# Side-chain swaps in a minibinder against a Bacillaceae glyoxalase-family protein

The target was a glyoxalase/bleomycin resistance protein/dioxygenase from Bacillaceae, possibly a single domain of it: MGNTIKMFVIAARDGNLAKNFYEGVFNWKVTDVGPLLQISGAGLSGHILKWPHNNHPTHTSMYINVENIQECLAKVEEMGGTVILPEMAVPTGGSIAQFVDPDGIIMGAYQGTTHAVSQSKAVIDFNQIGFFEIAAREGHRSLGFYEAVFNWRITDDGPVMSISDEDTGLDGHLFNWTFEEQPYLTLYIRVADMSACLEKVTELGGKVILPETEIPSGGTFAQFLDLDGNPIGIYSGR

The starting design was a 78-residue minibinder: MKRERLYEIAKNPEEYSSEEIREILDEYLELDDDIKEFIKDSLDFADSVDDEEANLVKFLVVVIIIVGVNMGYIKFKD

The predicted pose of the binder on its target:
């Protein structure tokens, strides 16, 4: 049994511009709550993180439910990651920590006051997150890292490795990222109309980097950069 | 040490006012104008909400700064 996804994070340099972008593209509801903006309607709890480090890259990330943050962080360091925020009690309950994996991808851990129960999503509606991807320099190293740290079952059974939604609550993919650009984590949002979505992305100042492309098993996908250069995926189909 | 003090503030936000946090961060850290504006805006928001929400906002501000420090984006003053 693996550790489930608690929430996602999108770092942005300007919270109001990011709010307008994501509300416009995905019809999410984004509410300013100070250093964060809360996202509703994505099918998974999420936040826009106001990123004040303007000379440094933004990112997307996730917080993963863990039973014991100290054990999680020990595994992170054993497996070649680096802790960037030690365990901190959250004033509203629970604890968090943050780390980077061996590729520099930022991830979080959350320990609640009650045990989390893993649940797969039964239905992915339009404008909801359907799966996530990790683009890693070395996929098998990343596989070993996330299996050890989060107890995820990751299988190498095709052009990408599969991360079981029975562990995470959401389907995931892990693959070798061979380009010079940074490794990353991203989210794929299900959309009703790929062309209309990509036109809206461009209208609002995003940049399409992978046009609508057929998936051999059915459906299509695409990628764009948001206003801060974060890769974001969309897909159509099941 | 300065880093341990930042951790202590994040762990006990209710024990510090917004002004105290702003002063400590400015004293300890080399902050550019964008980071200073972020801190000011966020702590002004903390002052506009009730104590429970304010403590969460203070926690988040300090955590975001700690991460910047630990990633090498923000340096301690001499």
């Amino acid at each position: 049994m693996g550790n489930t996804i608690k929430m996602f994070v999108i770092a942005a340099r300007d919270g109001n511009l990011a709010k307008n972008f994501y509300e416009g593209v995905f019809n999410w509801k984004v509410t300013d709550v100070g250093p964060l903006l809360q996202i509703s309607g994505a099918g998974l709890s999420g936040h826009i993180l106001k990123w004040p480090h303007n000379n440094h890259p933004t990112h997307t990330s996730m917080y993963i439910n863990v039973e014991n943050i100290q054990e999680c962080l020990a595994k992170v360091e054993e497996m070649g990651g680096t802790v960037i925020l030690p365990e901190m009690a959250v004033p509203t309950g629970g604890s968090i920590a943050q780390f980077v994996d061996p590729d520099g991808i930022i991830m979080g851990a959350y320990q609640g006051t009650t045990h989390a129960v893993s649940q797969s999503k039964a239905v992915i509606d339009f404008n909801q997150i359907g799966f996530f991807e990790i683009a890693a320099r070395e996929g098998h190293r990343s596989l070993g890292f996330y299996e050890a740290v989060f107890n995820w079952r990751i299988t190498d059974d095709g052009p990408v490795m599969s991360i079981s939604d029975e562990d995470t609550g959401l389907d995931g993919h892990l693959f070798n990222w061979t380009f010079e650009e940074q490794p990353y984590l991203t989210l794929y949002i299900r959309v009703a109309d790929m062309s209309a979505c990509l036109e809206k992305v461009t209208e609002l100042g995003g940049k399409v980097i992978l046009p609508e492309t057929e998936i051999p098993s059915g459906g299509t996908f695409a990628q764009f950069l948001d206003l801060d250069g974060n890769p974001i995926g969309i897909y159509s189909g099941r | 040490m300065k880093r341990e003090r930042l951790y202590e503030i994040a762990k006990n936000p209710e024990e510090y006012s917004s002004e105290e946090i702003r002063e400590i961060l400015d004293e300890y850290l080399e902050l550019d104008d964008d980071i200073k504006e972020f801190i000011k805006d966020s702590l002004d928001f903390a002052d506009s909400v009730d104590d429970e929400e304010a403590n969460l906002v203070k926690f988040l501000v300090v955590v975001i700064i700690i991460v910047g420090v630990n990633m090498g984006y923000i340096k301690f003053k001499d």

The site combined hydrophobic strand residues of the target (L36, L49, I84, L85, M88, V90, I96) with proline-containing loops. Binder helix 4 lay across these strands, helix 1 met target P86 and M88, and helix 3 rested against target V33, G34, P35 and P52. Beyond target W51 and P52 ran a polar loop, H53 to H56, which met binder D34, Y73 and I74.

Structures and outcomes alike were computed, not measured, with each change judged by the score of its predicted interface. Each trial made swaps in the incumbent, the best binder so far, and they were carried forward only if the variant replaced it.

1. F38->E + V57->W was predicted to destabilize the complex greatly. On binder helix 3, F38 had lain against target P35 and P52, whereas glutamate formed a salt bridge with target K50 and touched W51. The tryptophan on helix 4 extended its contact from target P35 to V33 and G34, while binder D34 lost its hydrogen bond to target N54. The ion pair may have been poor compensation for an aromatic ring against two prolines, although the bulky tryptophan could also have contributed.

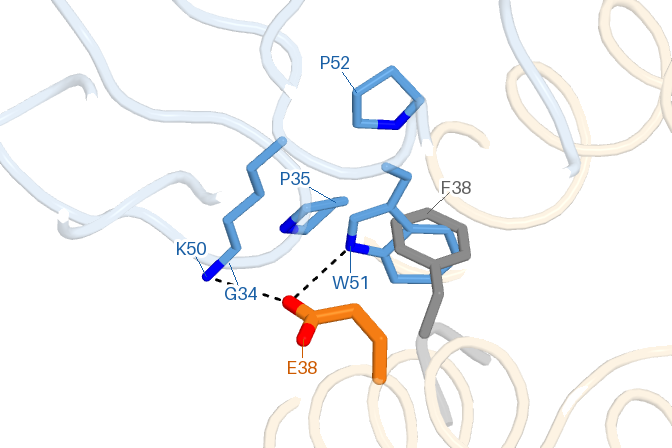
F38->E beside target P35, K50, W51 and P52, with the old side chain gray, the new one orange and target residues blue. Only one of the repeated predictions is pictured each time, with dashes for its possible hydrogen bonds; the text goes by what most predictions agree on, which may be fewer bonds.

2. K11->R + Y73->D was expected to enhance affinity and became the incumbent. On helix 1, arginine kept the contact with target M88 and added a hydrogen bond to the E87 backbone. In the binder's terminal loop, tyrosine had leaned on target W51, H53 and H56; aspartate instead hydrogen-bonded to H53 and the N55 backbone, and binder M71 took up contact with target W51 and H56. A small acceptor plausibly suited this polar loop, but either swap could have supplied the gain.

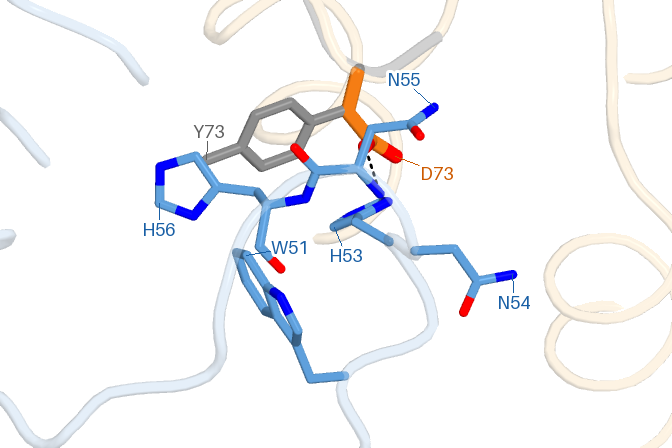
Y73->D with target W51, H53, N55 and H56.

3. Y7->F + F59->I + I65->L was far inferior by the score. On helix 4, F59 had spanned target M88, A89, V90, P91 and I96, of which isoleucine reached only P91. Binder F7 retained target P86 but not M88, and binder R11 lost both its partners. Binder position 65 remained marginal to the interface. The loosening of this largely nonpolar patch was the likeliest cause.

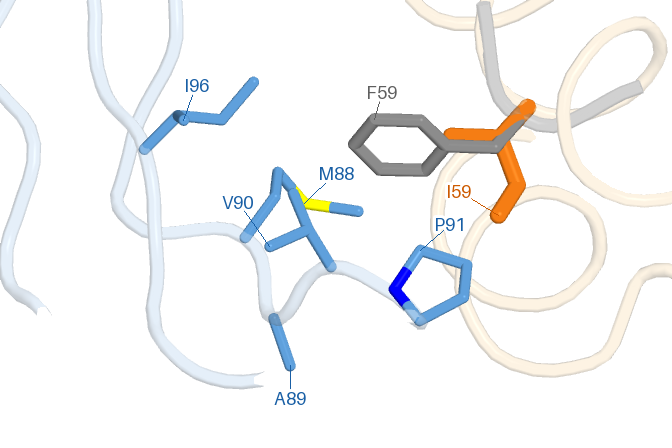
F59->I with target M88, V90, P91 and I96.

4. L56->E + D73->Y was disfavored by the calculation. The restored tyrosine returned to target W51, H53 and H56, giving up the aspartate's hydrogen bonds, and binder M71 withdrew from target W51 and H56. On helix 4, glutamate met target T92 where leucine had only grazed V90 to T92. The lost bonds offered one explanation, and a charge near nonpolar residues another.

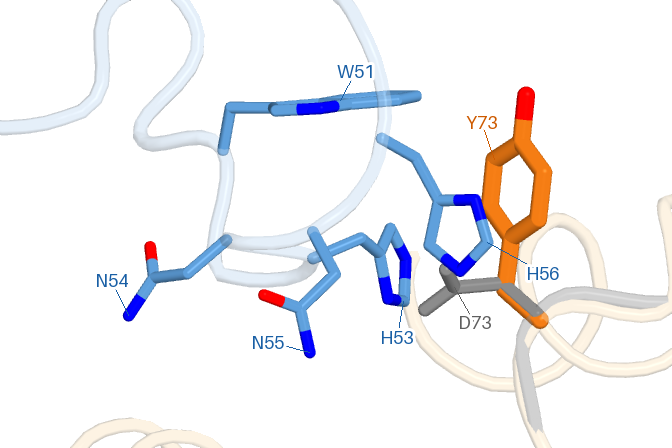
D73->Y beside target W51 and the H53 to H56 loop.

5. I64->E + G68->S was predicted to be neutral, and the incumbent stood. On helix 4, I64 had contacted target L49 and P52, its backbone hydrogen-bonded to H53. Glutamate kept only L49 of these and, like the new serine, met target W51. Binder D73 exchanged its bond to the target N55 backbone for one to H56, so gains and losses may have cancelled.

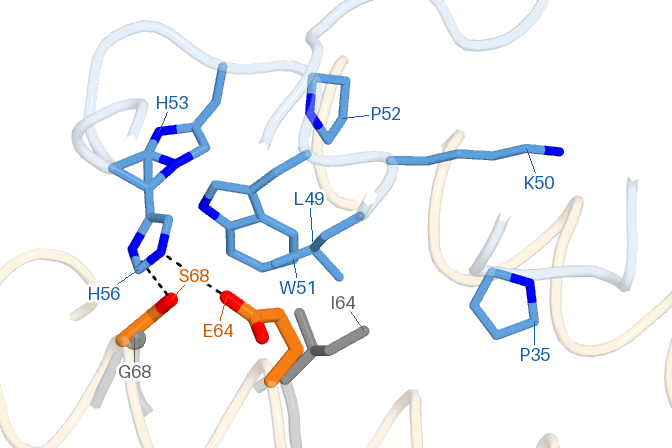
I64->E + G68->S with target L49, W51, P52 and H53.

6. G68->N + D73->T left the score essentially unchanged. Threonine made no lasting contact with the target's polar loop, while asparagine on helix 4 reached target W51. Binder I64 lost target P52 and H53, but binder D32 gained a hydrogen bond to that histidine. The bonds made by binder D73 thus appeared replaceable when other contacts formed nearby.

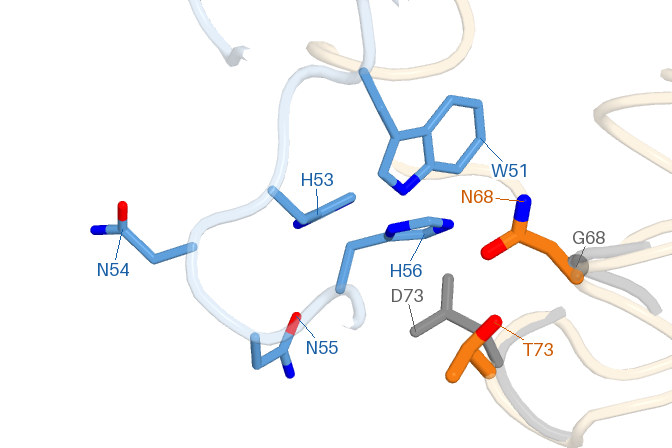
G68->N + D73->T near target W51, H53 and N55.

7. F45->I + F59->D was expected to reduce affinity. Isoleucine on helix 3 held target G34 but released V33. Aspartate retained only target P91 from the five partners of binder F59. Both swaps removed aromatic surface, and a short, charged side chain was probably ill suited to the nonpolar patch around target V90.

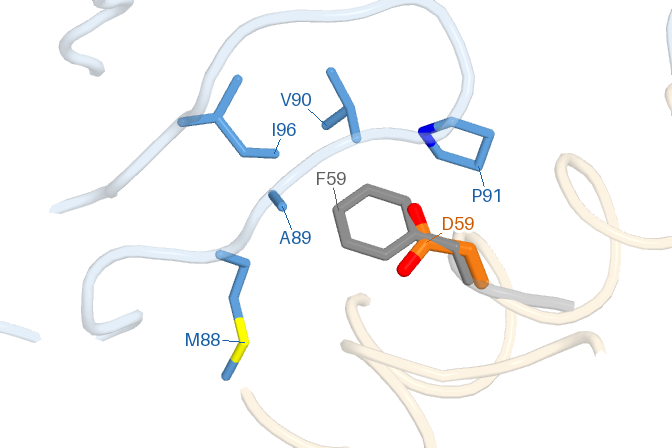
F59->D with target M88 to P91 and I96.

8. F45->Y + L56->Y + G68->T was predicted to be deleterious. Binder Y45 preserved the contacts with target V33 and G34, binder Y56 settled against target V90 and T92, and threonine merely brushed target W51. Two hydrogen bonds to the polar loop, from binder I64 and D73, disappeared while two others formed. These exchanges did not clearly explain the decline.

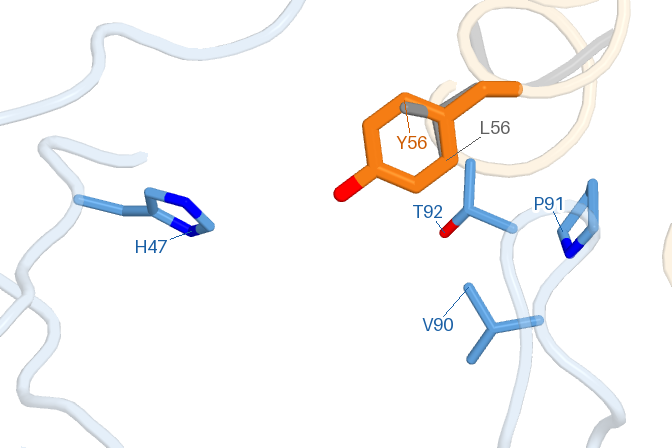
L56->Y beside target V90, P91 and T92.

9. R11->E + I35->V + V61->L was neither favored nor disfavored by the calculation. Despite the charge reversal, binder E11 stayed against target M88 and found a backbone hydrogen bond at A89 in place of E87. Valine on helix 3 still met target P52, and leucine on helix 4 only skimmed P35. Contact with this stretch of backbone may have mattered more than the sign of the charge.

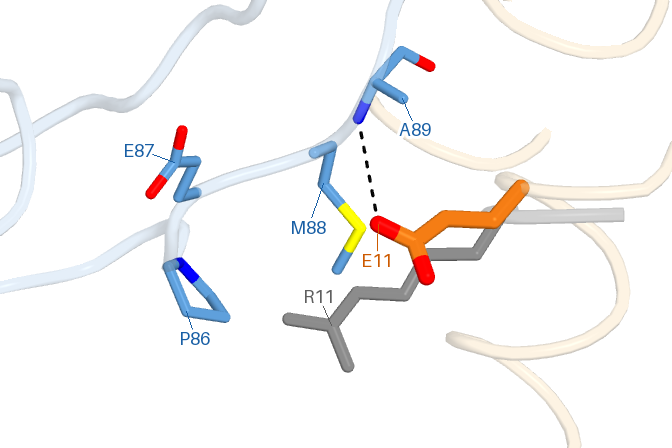
R11->E with target E87, M88 and A89.

10. A10->E + F38->L + F45->H was expected to reduce affinity sharply. Glutamate on helix 1 touched target M88 as alanine had, but neighbouring binder R11 lost target E87 and M88. Leucine kept target K50 and P52 without reaching P35, while histidine preserved the V33 and G34 contacts. Disturbance of helix 1 and thinner proline packing were both plausible causes.

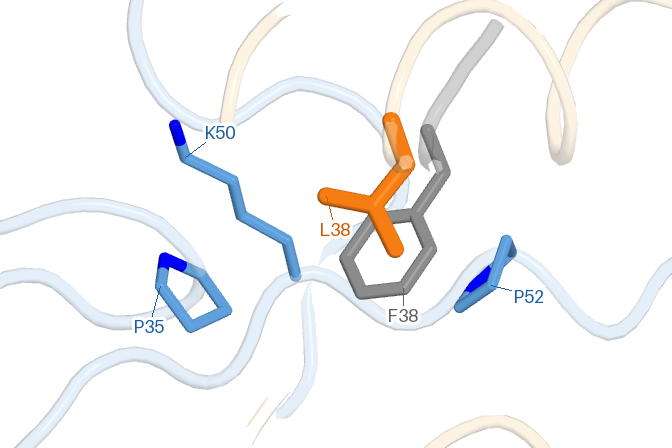
F38->L beside target P35, K50 and P52.

11. I64->L + N70->Y was inferior by the score. Leucine shifted to target W51, leaving L49, P52 and the bond to H53. Farther along helix 4, tyrosine contacted target T82 and I84 but lacked the asparagine's hydrogen bond to the I84 backbone. Binder V67 also lost target L85, suggesting that the helix sat less well on the strands.

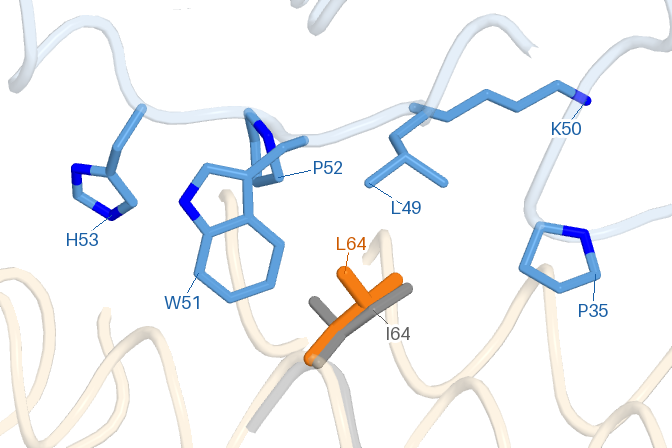
I64->L with target L49, W51, P52 and H53.

12. Y7->I + F38->V + G68->T was predicted to destabilize the complex. Isoleucine on helix 1 kept target M88 but lost P86, and valine held P52 without P35 or K50. Threonine met target W51, while binder I64 parted from target P52 and H53. The smaller branched side chains apparently could not cover the prolines as the rings had.

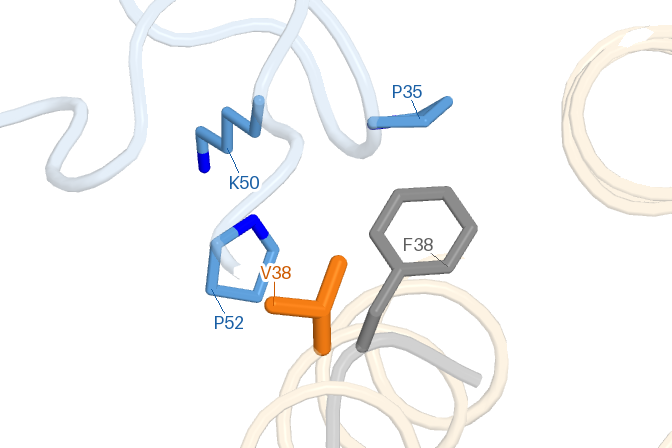
F38->V near target P35, K50 and P52.

13. S42->D + I64->P + I74->A was strongly disfavored by the calculation. Proline kept the backbone bond to target H53 but traded L49 and P52 for W51, and it may have strained helix 4. Aspartate on helix 3 brought a charge against target P35, and alanine in the terminal loop scarcely reached H53. Binder F38, though unchanged, lost all three of its partners, which pointed to a wider disruption.

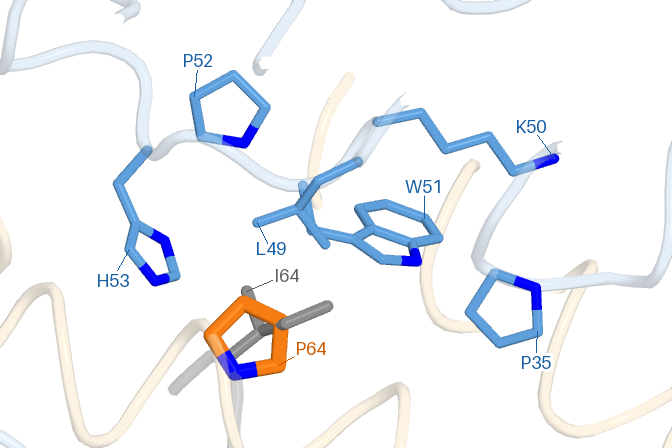
I64->P beside target L49, W51, P52 and H53.

14. F45->Y + F59->K + M71->N was predicted to be severely deleterious. The binder could not be placed reliably, so no new contacts could be read. On helix 4, F59 had covered the patch around target V90, and binder M71 had touched target W51, H56 and I84. Making both polar presumably removed too much hydrophobic surface.

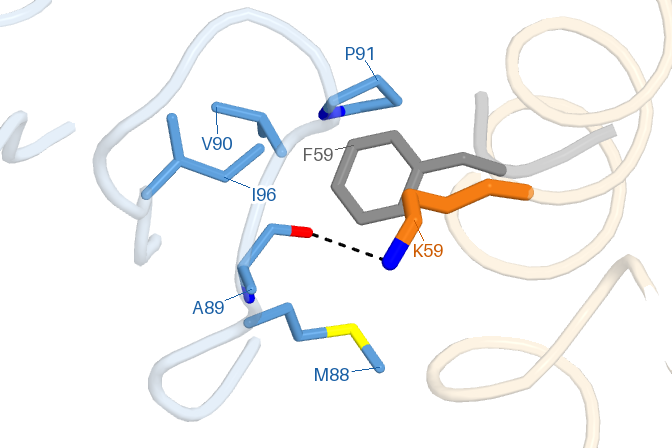
F59->K with target M88, A89, V90, P91 and I96.

15. L60->W + V67->T was expected to leave affinity about the same. Tryptophan on helix 4 retained the leucine's contacts with target P35 and L36 and added I96. Threonine made only glancing contact with target I84, L85 and Q98, where valine had rested on L85. Added packing at one position may have offset its loss at the other.

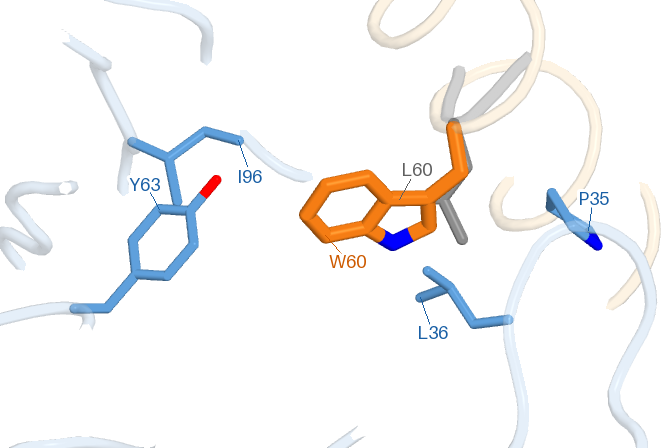
L60->W beside target P35, L36 and I96.

16. S42->V + L56->E was disfavored by the calculation. Valine pressed against target P35, which serine had only approached, and binder F38 lost its contact with that proline. Glutamate remained at the margin near target P91 and T92. The valine may have crowded the ring aside, although the added charge could not be excluded as a cause.

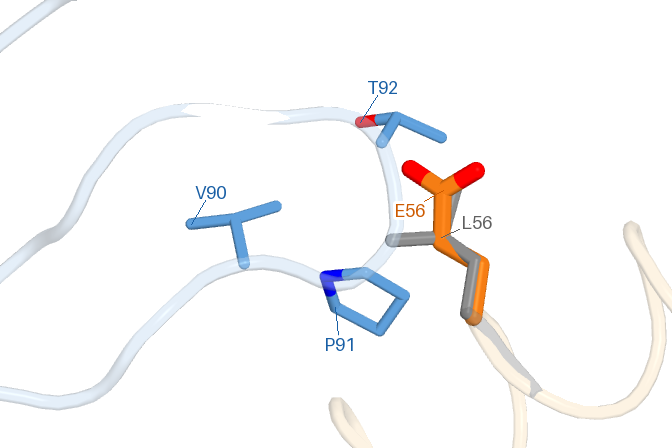
L56->E near target V90, P91 and T92.

17. D34->S + I35->V + I64->E was predicted to be beneficial and replaced the incumbent. Serine on helix 3 kept the hydrogen bond to target N54 and added one to the P52 backbone, while valine stayed on P52. Glutamate lay along target L49, W51, P52 and H53, retaining the backbone bond to H53 and adding a second hydrogen bond to it. I64->E and I35->V had each appeared in neutral trials, so the gain may have come from the serine or from the combination.

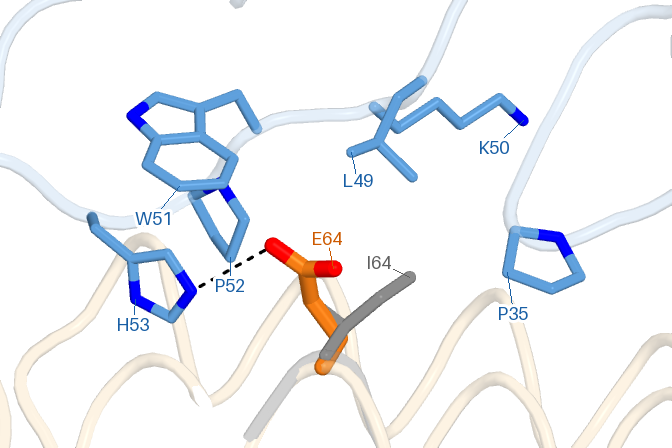
I64->E with target L49, W51, P52 and H53.

18. A10->E + V35->L + F45->Y was far inferior by the score. On helix 3, leucine still met target P52, and tyrosine still covered V33 and G34. Glutamate moved against target M88, which alanine had only grazed, and binder R11 lost target E87 and M88. The same loss had accompanied A10->E in trial 10, suggesting that the longer, acidic side chain diverted its neighbour.

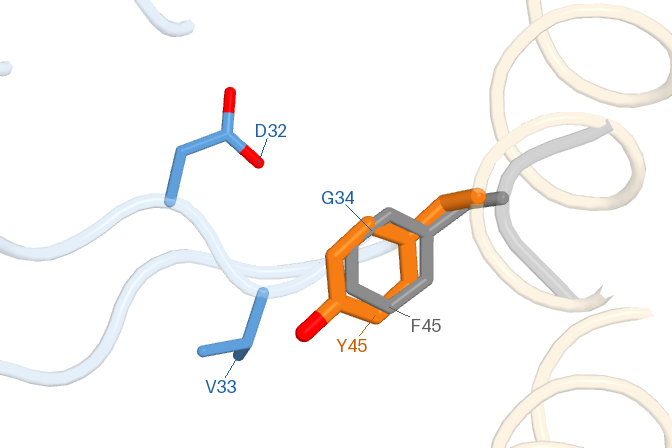
F45->Y beside target D32, V33 and G34.

The best design was that of trial 17, which carried K11->R + D34->S + I35->V + I64->E + Y73->D. It was far superior to the start by the score, and its interface was predicted with confidence.

Its sequence was: MKRERLYEIARNPEEYSSEEIREILDEYLELDDSVKEFIKDSLDFADSVDDEEANLVKFLVVVEIIVGVNMGDIKFKD

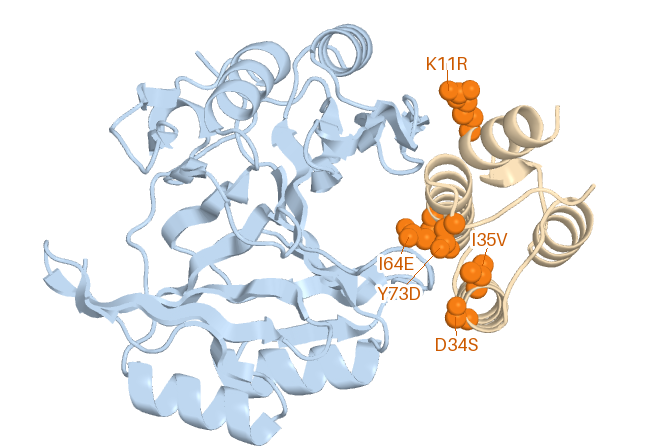
The final complex, with the target pale blue, the binder pale orange and side chains that differ from the start as orange spheres.

Since no swap was tested alone, the preferences at individual positions remained inferences. The predictions favored a hydrophobic centre, with binder F59 over target M88 to P91 and I96, and binder F38 against target P35 and P52. Binder Y7 and F45 supplied flanking rings, and every variant that altered any of these four aromatics was disfavored. Nonpolar side chains at binder positions 57, 60, 63, 66, 67 and 71 completed the packing, and binder N70 bonded to the target I84 backbone.

At the rim, the predictions favored hydrogen-bonding side chains: binder D32, S34, E64 and D73 toward target P52 to N55, and a long polar residue at binder position 11 to reach the backbone around target M88. They disfavored combinations that put smaller or charged residues at binder positions 38 and 59, glutamate at 10, larger residues at 42, glutamate or tyrosine at 56, or leucine or proline at 64.